The target is a glutaredoxin domain-containing protein from Strongyloides, and the sequence shown may be only one domain of it. The binder is a 65-residue minibinder. Both the structures and the outcomes below are computed from models; no experiment has tested any of them.

Target sequence: MSFITSFIRFFYRNKPSQEKMAEVKKWIDEDIAGNKIFVISKSYCPYCVKAKKALESFSLKEGSMKWMDIENHPDMNAIQDYMGALTGSRSVPKVFIGGKYLGGGDDTVAAKSNGTLEKMLRDVEAI

Starting binder sequence: QRKQRIAELLKELFRNPFENDDPIYEELYELAATATEDEMIFMVRELRKYLSPDEVEAPIRAMLQ

Does tyrosine in place of Leu47, on the binder's third helix, reduce its predicted affinity for the target?

Result: No, predicted affinity seems to increase. The model cannot settle on a placement for the starting design, so there are no reliable old contacts to compare. With the substitution, the binder's Tyr47 lies against the target's Phe7, Ile8 and Phe11. An aromatic side chain probably suits this greasy, phenylalanine-rich patch. Tyr47 is carried forward, and the starting sequence with this one change becomes the working design.

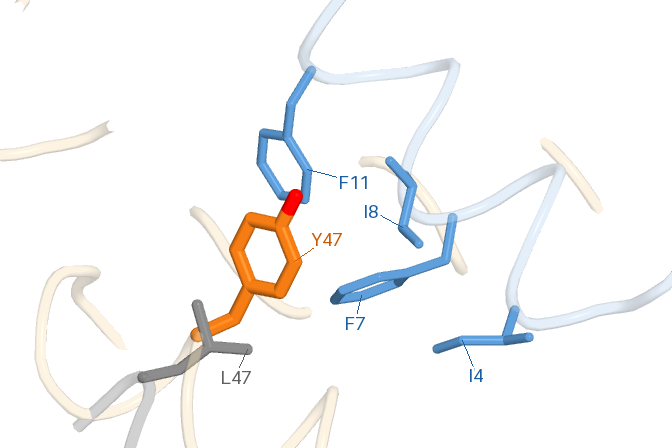
Close-up of tyrosine in place of Leu47, with the old side chain gray, the new one orange, and the target's Ile4, Phe7, Ile8 and Phe11 blue. Dashes in these pictures mark polar contacts in a single prediction; the discussion ignores those that don't recur across predictions.

If leucine were put in place of Asn20, in a loop of the binder, would predicted binding to the target suffer?

Result: Yes, predicted binding would suffer badly. In the working design, Asn20 only grazes the target's Lys15 and Gln18. With leucine there, the model no longer commits to any placement of the binder. A likely factor is polarity, since leucine offers a greasy side chain to two polar neighbors. Such light contacts do not fully explain so large a drop. Asn20 stays.

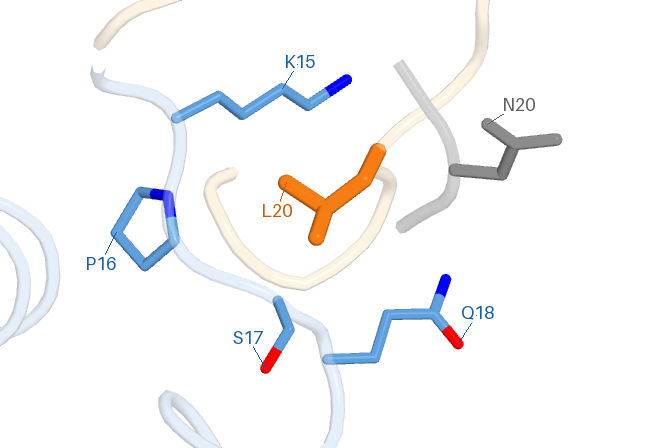
Close-up of leucine in place of Asn20, with the target's Lys15, Pro16, Ser17 and Gln18.

Label the variant with glutamate in place of Pro17, in the same binder loop, as gain, loss, or neutral with respect to predicted binding.

Result: Loss, and a large one by prediction. Pro17 in the working design nestles against the target's Met21, Asp81 and Ala85. The glutamate variant has no dependable placement, so its own contacts cannot be read. One plausible reason is charge: glutamate would bring a negative group close to Asp81, which is also negative, and give up a nonpolar surface. The working design keeps Pro17.

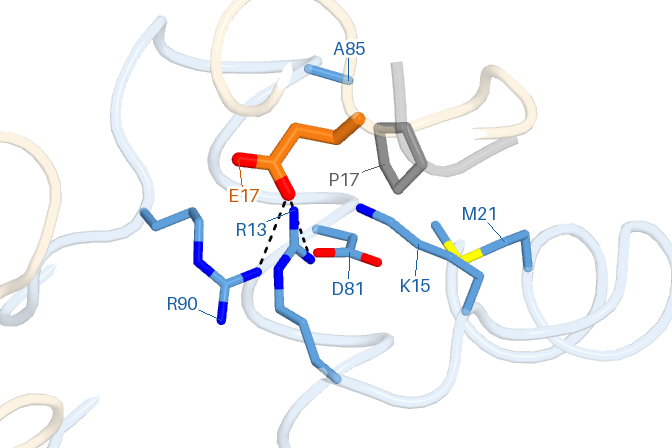
Close-up of glutamate in place of Pro17, with the target's Arg13, Lys15, Met21, Asp81, Ala85 and Arg90.

Does threonine in place of Tyr25, on the binder's second helix, reduce its predicted affinity for the target?

Result: Yes, predicted affinity seems to fall sharply. Before the substitution, Tyr25 rests on the target's Ile8 and Tyr12. Afterward the modeled complex loses its clear arrangement. Threonine is much smaller and has no aromatic ring, so it probably cannot cover the same surface. Tyr25 remains in the working design.

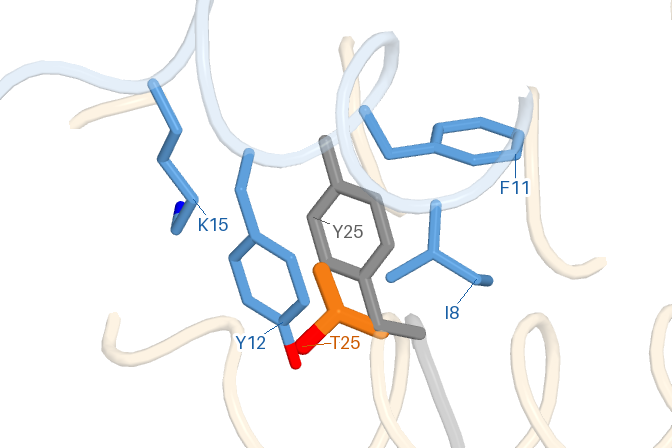
Close-up of threonine in place of Tyr25, with the target's Ile8, Phe11, Tyr12 and Lys15.

If leucine were put in place of Tyr50, on the binder's third helix, would predicted binding to the target suffer?

Result: Yes, predicted binding would suffer badly. Yet Tyr50 has only a faint contact with the target, at Arg90, and the variant has no trustworthy placement to compare it with. The contacts do not explain a loss of this size. Tyr50 stays where it is.

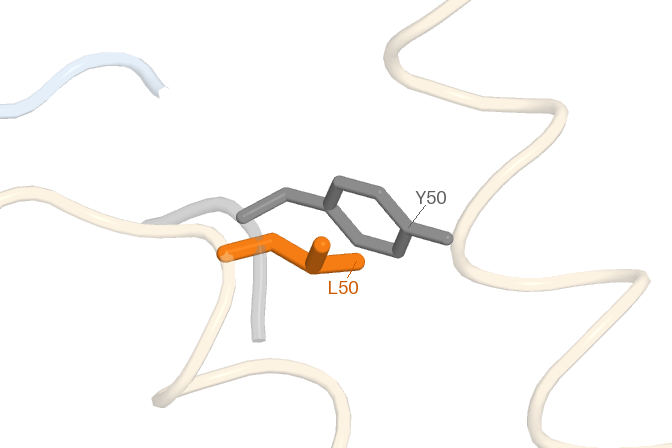
Close-up of leucine in place of Tyr50, where no target residue is close enough to be drawn.

Label the variant with glutamine in place of Met63, on the binder's fourth helix, as gain, loss, or neutral with respect to predicted binding.

Result: Loss, again predicted to be large. Met63 sits against the target's Phe3, Ser6 and Phe7, a mostly nonpolar surface. With glutamine, the model gives no firm placement. The likely problem is polarity, because glutamine's amide would be poorly matched to the two phenylalanines. The working design continues with Met63.

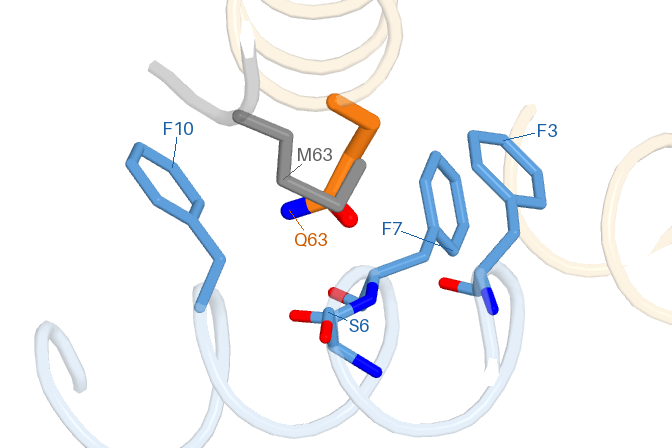
Close-up of glutamine in place of Met63, with the variant laid onto the earlier design's pose and the target's Phe3, Ser6, Phe7 and Phe10 drawn.

Does leucine in place of Phe14, on the binder's first helix, reduce its predicted affinity for the target?

Result: Yes, predicted affinity seems to drop by a wide margin. In the working design, Phe14 packs against the target's Arg90. The leucine variant has no confident arrangement. Both side chains are nonpolar, but only phenylalanine has an aromatic ring, which can interact favorably with a positive charge like arginine's. Losing that ring may be part of the reason. Phe14 is retained.

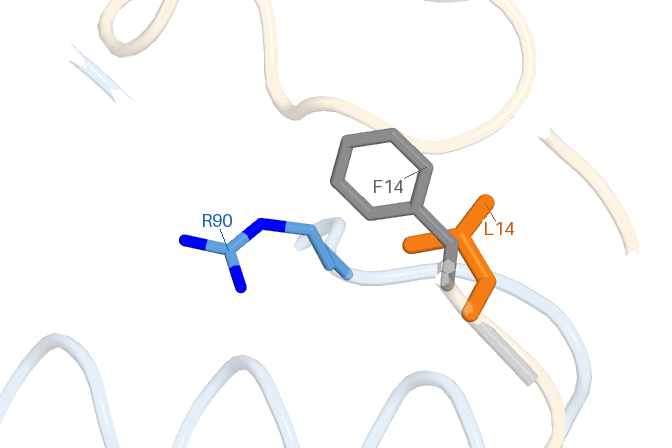
Close-up of leucine in place of Phe14, with the target's Arg90.

If tryptophan were put in place of Pro17, in the binder's loop, would predicted binding to the target suffer?

Result: Yes, predicted binding would suffer, though less drastically than with glutamate at this position. Here the model does place the binder. Trp17 keeps the old contacts with the target's Met21 and Ala85, gives up Asp81, and adds Lys25 and Tyr82. Meanwhile the neighboring binder residue Phe18 loses its own packing on Tyr82. The extra bulk may be crowding Phe18, so that new contacts come at the cost of an old one. Pro17 stays in the working design.

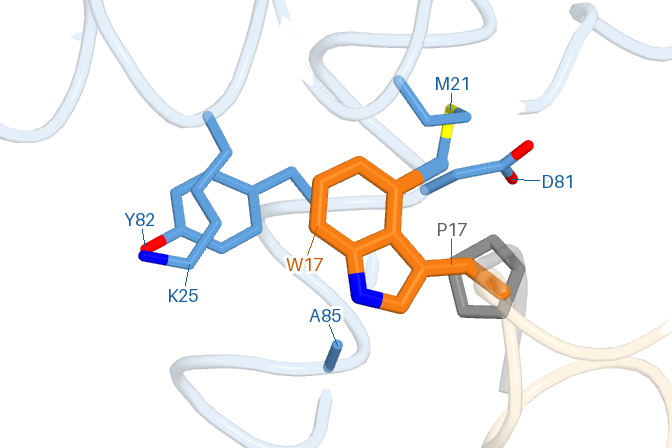
Close-up of tryptophan in place of Pro17, with the target's Met21, Lys25, Asp81, Tyr82 and Ala85.

Label the variant with tryptophan in place of Tyr25, on the binder's second helix, as gain, loss, or neutral with respect to predicted binding.

Result: Loss, and a large one by prediction. Tyr25's place against the target's Ile8 and Tyr12 is not replaced by anything readable, because the variant has no settled placement. Tryptophan is aromatic too, so an aromatic ring alone does not seem to be enough here. Its larger size may be what fails to fit. Tyr25 remains.

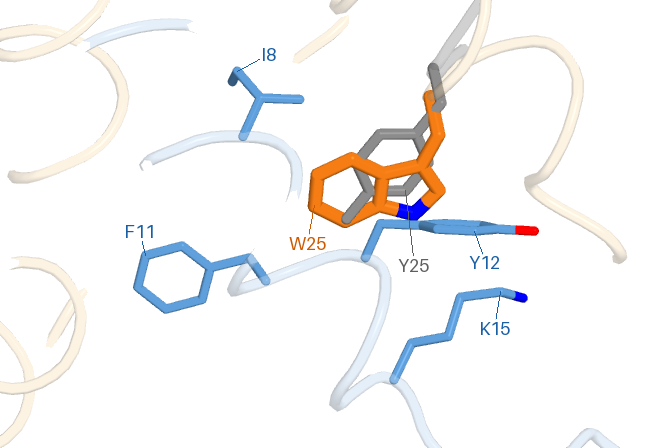
Close-up of tryptophan in place of Tyr25, with the target's Ile8, Phe11, Tyr12 and Lys15.

Does tryptophan in place of Asn20, in the binder's loop, reduce its predicted affinity for the target?

Result: Yes, predicted affinity seems to fall steeply. Asn20 makes just a light touch on the target's Lys15 and Gln18, and the tryptophan variant yields no reliable placement. As with leucine, a large, mostly nonpolar side chain probably sits poorly beside these polar residues, although the slight original contact leaves much of the effect unexplained. The working design keeps Asn20.

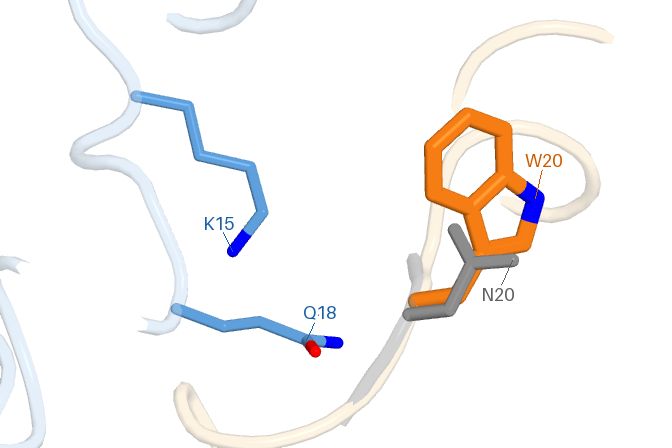
Close-up of tryptophan in place of Asn20, with the target's Lys15 and Gln18.

If aspartate were put in place of Tyr25, on the binder's second helix, would predicted binding to the target suffer?

Result: Yes, predicted binding would suffer badly. The tyrosine that covers the target's Ile8 and Tyr12 is gone, and the model finds no convincing placement for the variant. Aspartate is small and charged, so it is likely a poor partner for a nonpolar residue such as Ile8. Threonine, tryptophan and aspartate have now all fared much worse than Tyr25, which stays.

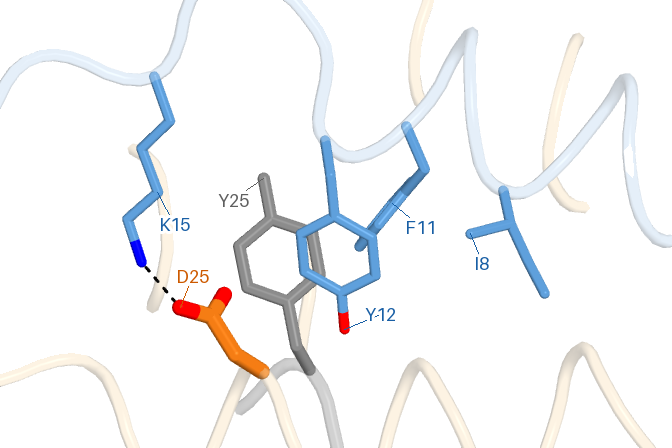
Close-up of aspartate in place of Tyr25, with the target's Ile8, Phe11, Tyr12 and Lys15.

Label the variant with serine in place of Leu51, in a loop after the binder's third helix, as gain, loss, or neutral with respect to predicted binding.

Result: Loss, predicted to be large. Leu51 packs on the target's Phe11 in the working design, while the serine variant has no well-defined arrangement. Serine is smaller and polar, so it probably gives Phe11 too little nonpolar surface. Leu51 is kept.

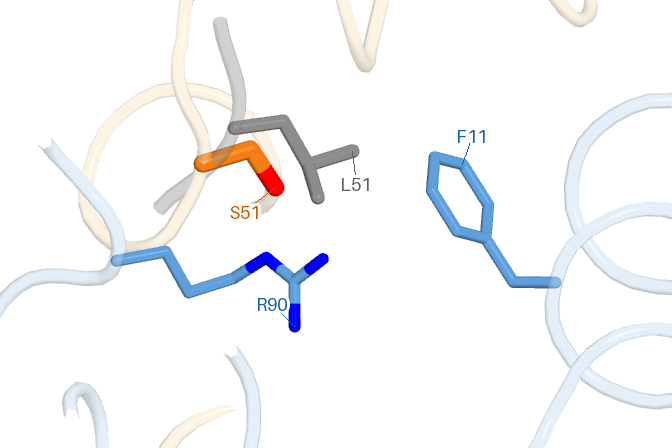
Close-up of serine in place of Leu51, with the target's Phe11 and Arg90.

Does phenylalanine in place of Asn20, in the binder's loop, reduce its predicted affinity for the target?

Result: Yes, predicted affinity seems to decrease greatly. Asn20's slight contact with the target's Lys15 and Gln18 gives way to a model without a clear placement. Leucine, tryptophan and phenylalanine differ in size and shape, but all are far more nonpolar than asparagine, and all do much worse here. That pattern points to polarity, without proving it. Asn20 stays in the working design.

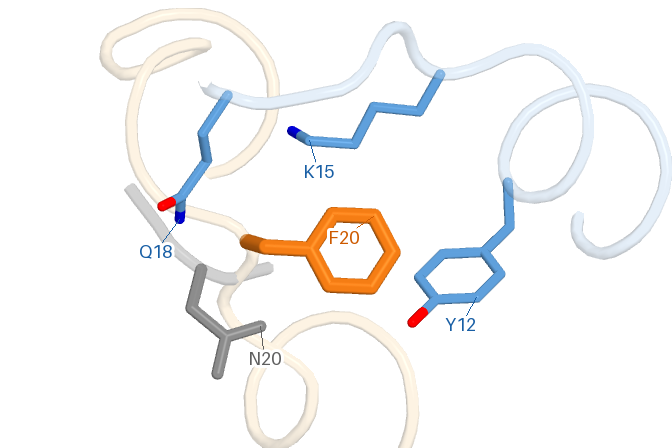
Close-up of phenylalanine in place of Asn20, with the target's Tyr12, Lys15 and Gln18.

If serine were put in place of Ala32, on the binder's second helix, would predicted binding to the target suffer?

Result: No, predicted binding would hold about steady. Ala32 lightly touches the target's Ser2, Ile4, Thr5 and Ile8. Ser32 instead forms a hydrogen bond to Thr5. The new bond brings no predicted advantage, perhaps because a polar group is only a partial match for surroundings that include two isoleucines. With nothing gained, the substitution is not carried forward, and Ala32 remains.

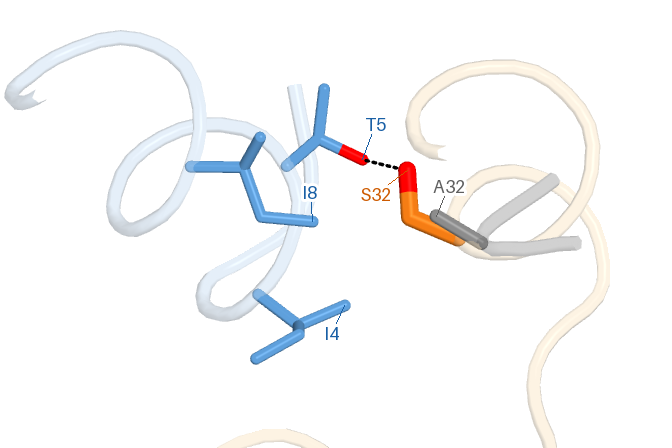
Close-up of serine in place of Ala32, with the target's Ile4, Thr5 and Ile8.

Label the variant with proline in place of Ile60, on the binder's fourth helix, as gain, loss, or neutral with respect to predicted binding.

Result: Loss, and a large one by prediction. Ile60 packs on the target's Phe3, and with proline the model cannot place the binder confidently. Proline tends to disrupt a helix when introduced within one, so the damage may reach beyond this single contact to the helix that carries it. Ile60 stays.

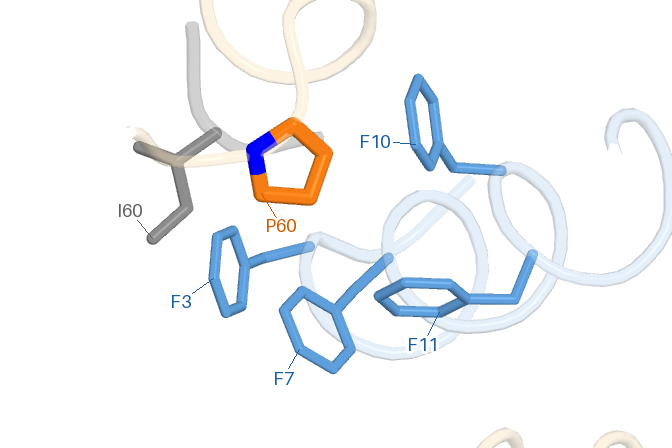
Close-up of proline in place of Ile60, with the variant laid onto the earlier design's pose and the target's Phe3, Phe7, Phe10 and Phe11 drawn.

Does isoleucine in place of Tyr29, on the binder's second helix, reduce its predicted affinity for the target?

Result: No, predicted affinity seems to increase. Tyr29 packs on the target's Thr5, Ile8 and Arg9. Ile29 keeps Ile8 and Arg9 but exchanges Thr5 for Tyr12. Nearby, the binder's Tyr25 gains packing on Phe11 and Lys15, while Tyr47 loses its contact with Ile8. A smaller, fully nonpolar side chain may let the neighboring residues settle better. Ile29 is carried forward, so the working design now has Tyr47 and Ile29.

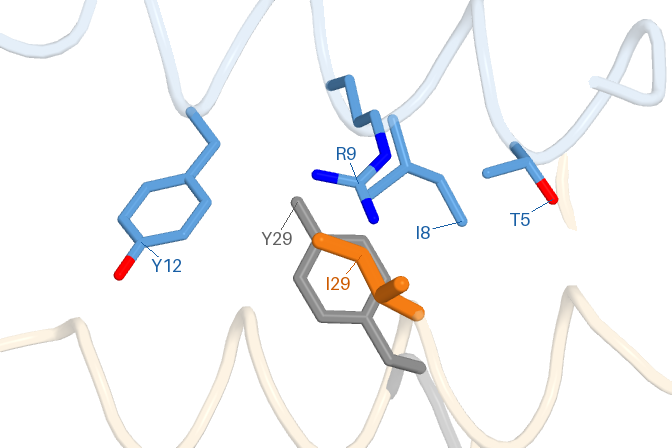
Close-up of isoleucine in place of Tyr29, with the target's Thr5, Ile8, Arg9 and Tyr12.

If alanine were put in place of Met63, on the binder's fourth helix, would predicted binding to the target suffer?

Result: No, predicted binding would actually improve. Ala63 still packs on the same three target residues as Met63: Phe3, Ser6 and Phe7. Around it, the binder's Met40 and Leu64 gain contact with Phe3, and Ile60 gains Phe7. In exchange, Leu51 loses Arg90 and Val56 loses Phe7. Alanine is small but still nonpolar, which may allow closer packing nearby. Glutamine, by contrast, did badly at this position, though it was tried before Ile29 was in place. Ala63 joins Tyr47 and Ile29 in the working design.

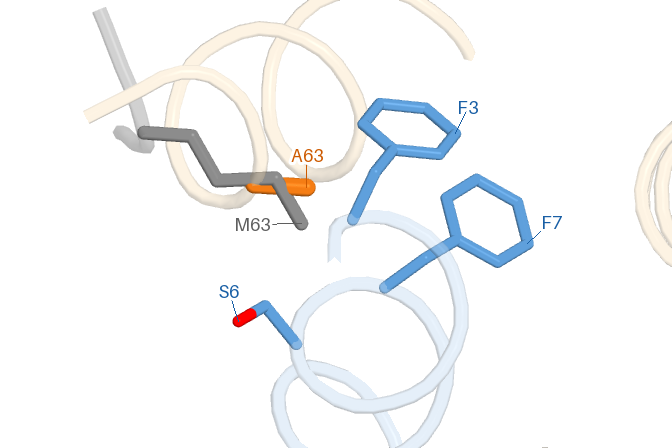
Close-up of alanine in place of Met63, with the old binder laid onto the new pose and the target's Phe3, Ser6 and Phe7 drawn.

Label the variant with phenylalanine in place of Asp22, at the start of the binder's second helix, as gain, loss, or neutral with respect to predicted binding.

Result: Loss, by prediction. Asp22 makes a salt bridge with the target's Lys15, and both hydrogen-bonds to and packs on Tyr12. Phe22 keeps only the packing on Tyr12. The adjacent binder residue Asp21 picks up a salt bridge with Lys15, but Ile29 loses its contact with Tyr12. Phenylalanine has no charge to offer Lys15, and Asp21 apparently does not make up the whole difference. Asp22 stays.

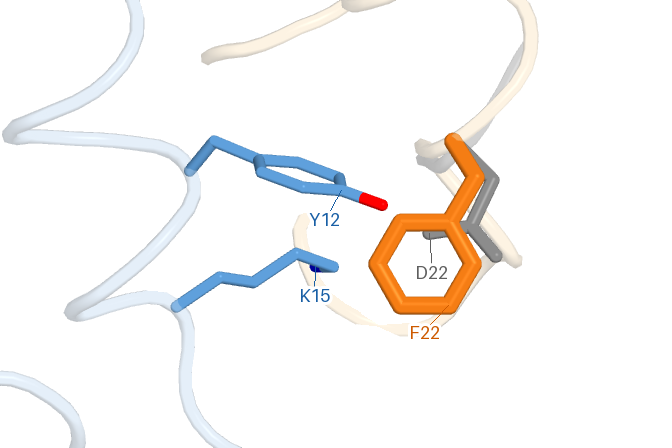
Close-up of phenylalanine in place of Asp22, with the target's Tyr12 and Lys15.

Does glutamine in place of Pro59, on the binder's fourth helix, reduce its predicted affinity for the target?

Result: Yes, predicted affinity seems to fall sharply. Pro59 packs on the target's Phe7, Phe10 and Phe11, but Gln59 reaches only Phe7. Elsewhere, the binder's Met40 loses Phe3, Val44 loses Phe7 and Leu51 loses Phe11. Small gains, Ile29 on Ile8 and Ser52 on Arg90, do not offset this. A polar side chain is probably a poor substitute among three phenylalanines. The working design keeps Pro59.

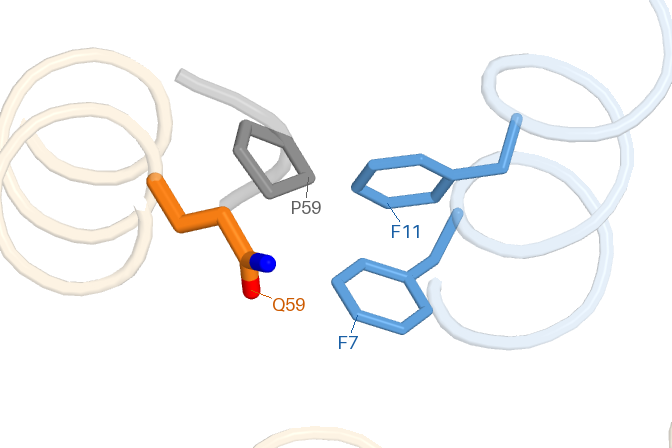
Close-up of glutamine in place of Pro59, with the old binder laid onto the new pose and the target's Phe7 and Phe11 drawn.

The best design overall is therefore the starting sequence with three substitutions: tyrosine in place of Leu47, isoleucine in place of Tyr29, and alanine in place of Met63. It is predicted to be far better than the start, and its modeled interface is a confident one.

Best binder sequence: QRKQRIAELLKELFRNPFENDDPIYEELIELAATATEDEMIFMVREYRKYLSPDEVEAPIRAALQ

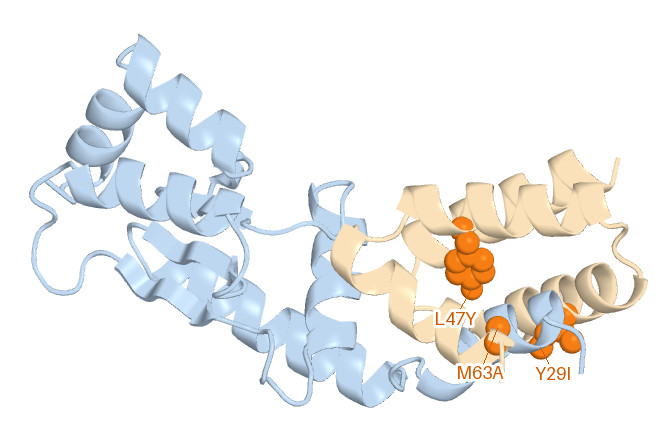
The whole complex of the best design, with the target pale blue, the binder pale orange, and the side chains that differ from the start shown as orange spheres.

What does this target want from a binder? The predictions favor a broad nonpolar surface laid against the target's first helix, especially Phe3, Phe7, Ile8, Phe10 and Phe11. On the binder, positions 47, 51, 59, 60 and 63 carry much of it. Tyrosine is favored at 47, leucine at 51, proline at 59 and isoleucine at 60. Position 63 favors a small nonpolar residue. Polar replacements at 51, 59 and 63 are best avoided, as is proline at 60.

On the second helix, position 25 favors tyrosine specifically, since smaller, larger and charged replacements all do much worse. Position 29 favors isoleucine over tyrosine, while position 32 tolerates either alanine or serine. Near the target's Lys15, aspartate at 22 is favored for its charge. Asparagine at 20 is worth keeping, and the nonpolar residues tried there are worth avoiding. Position 17 favors compact, nonpolar proline over a bulky or negatively charged side chain.

Around the target's Arg90, phenylalanine is favored at 14. Tyrosine is also favored at 50, for reasons the contacts do not reveal. The modeled complex also shows binder Glu55 in a salt bridge with Arg90 and Asp54 in one with Lys42, but neither position was varied, so their importance remains an open question.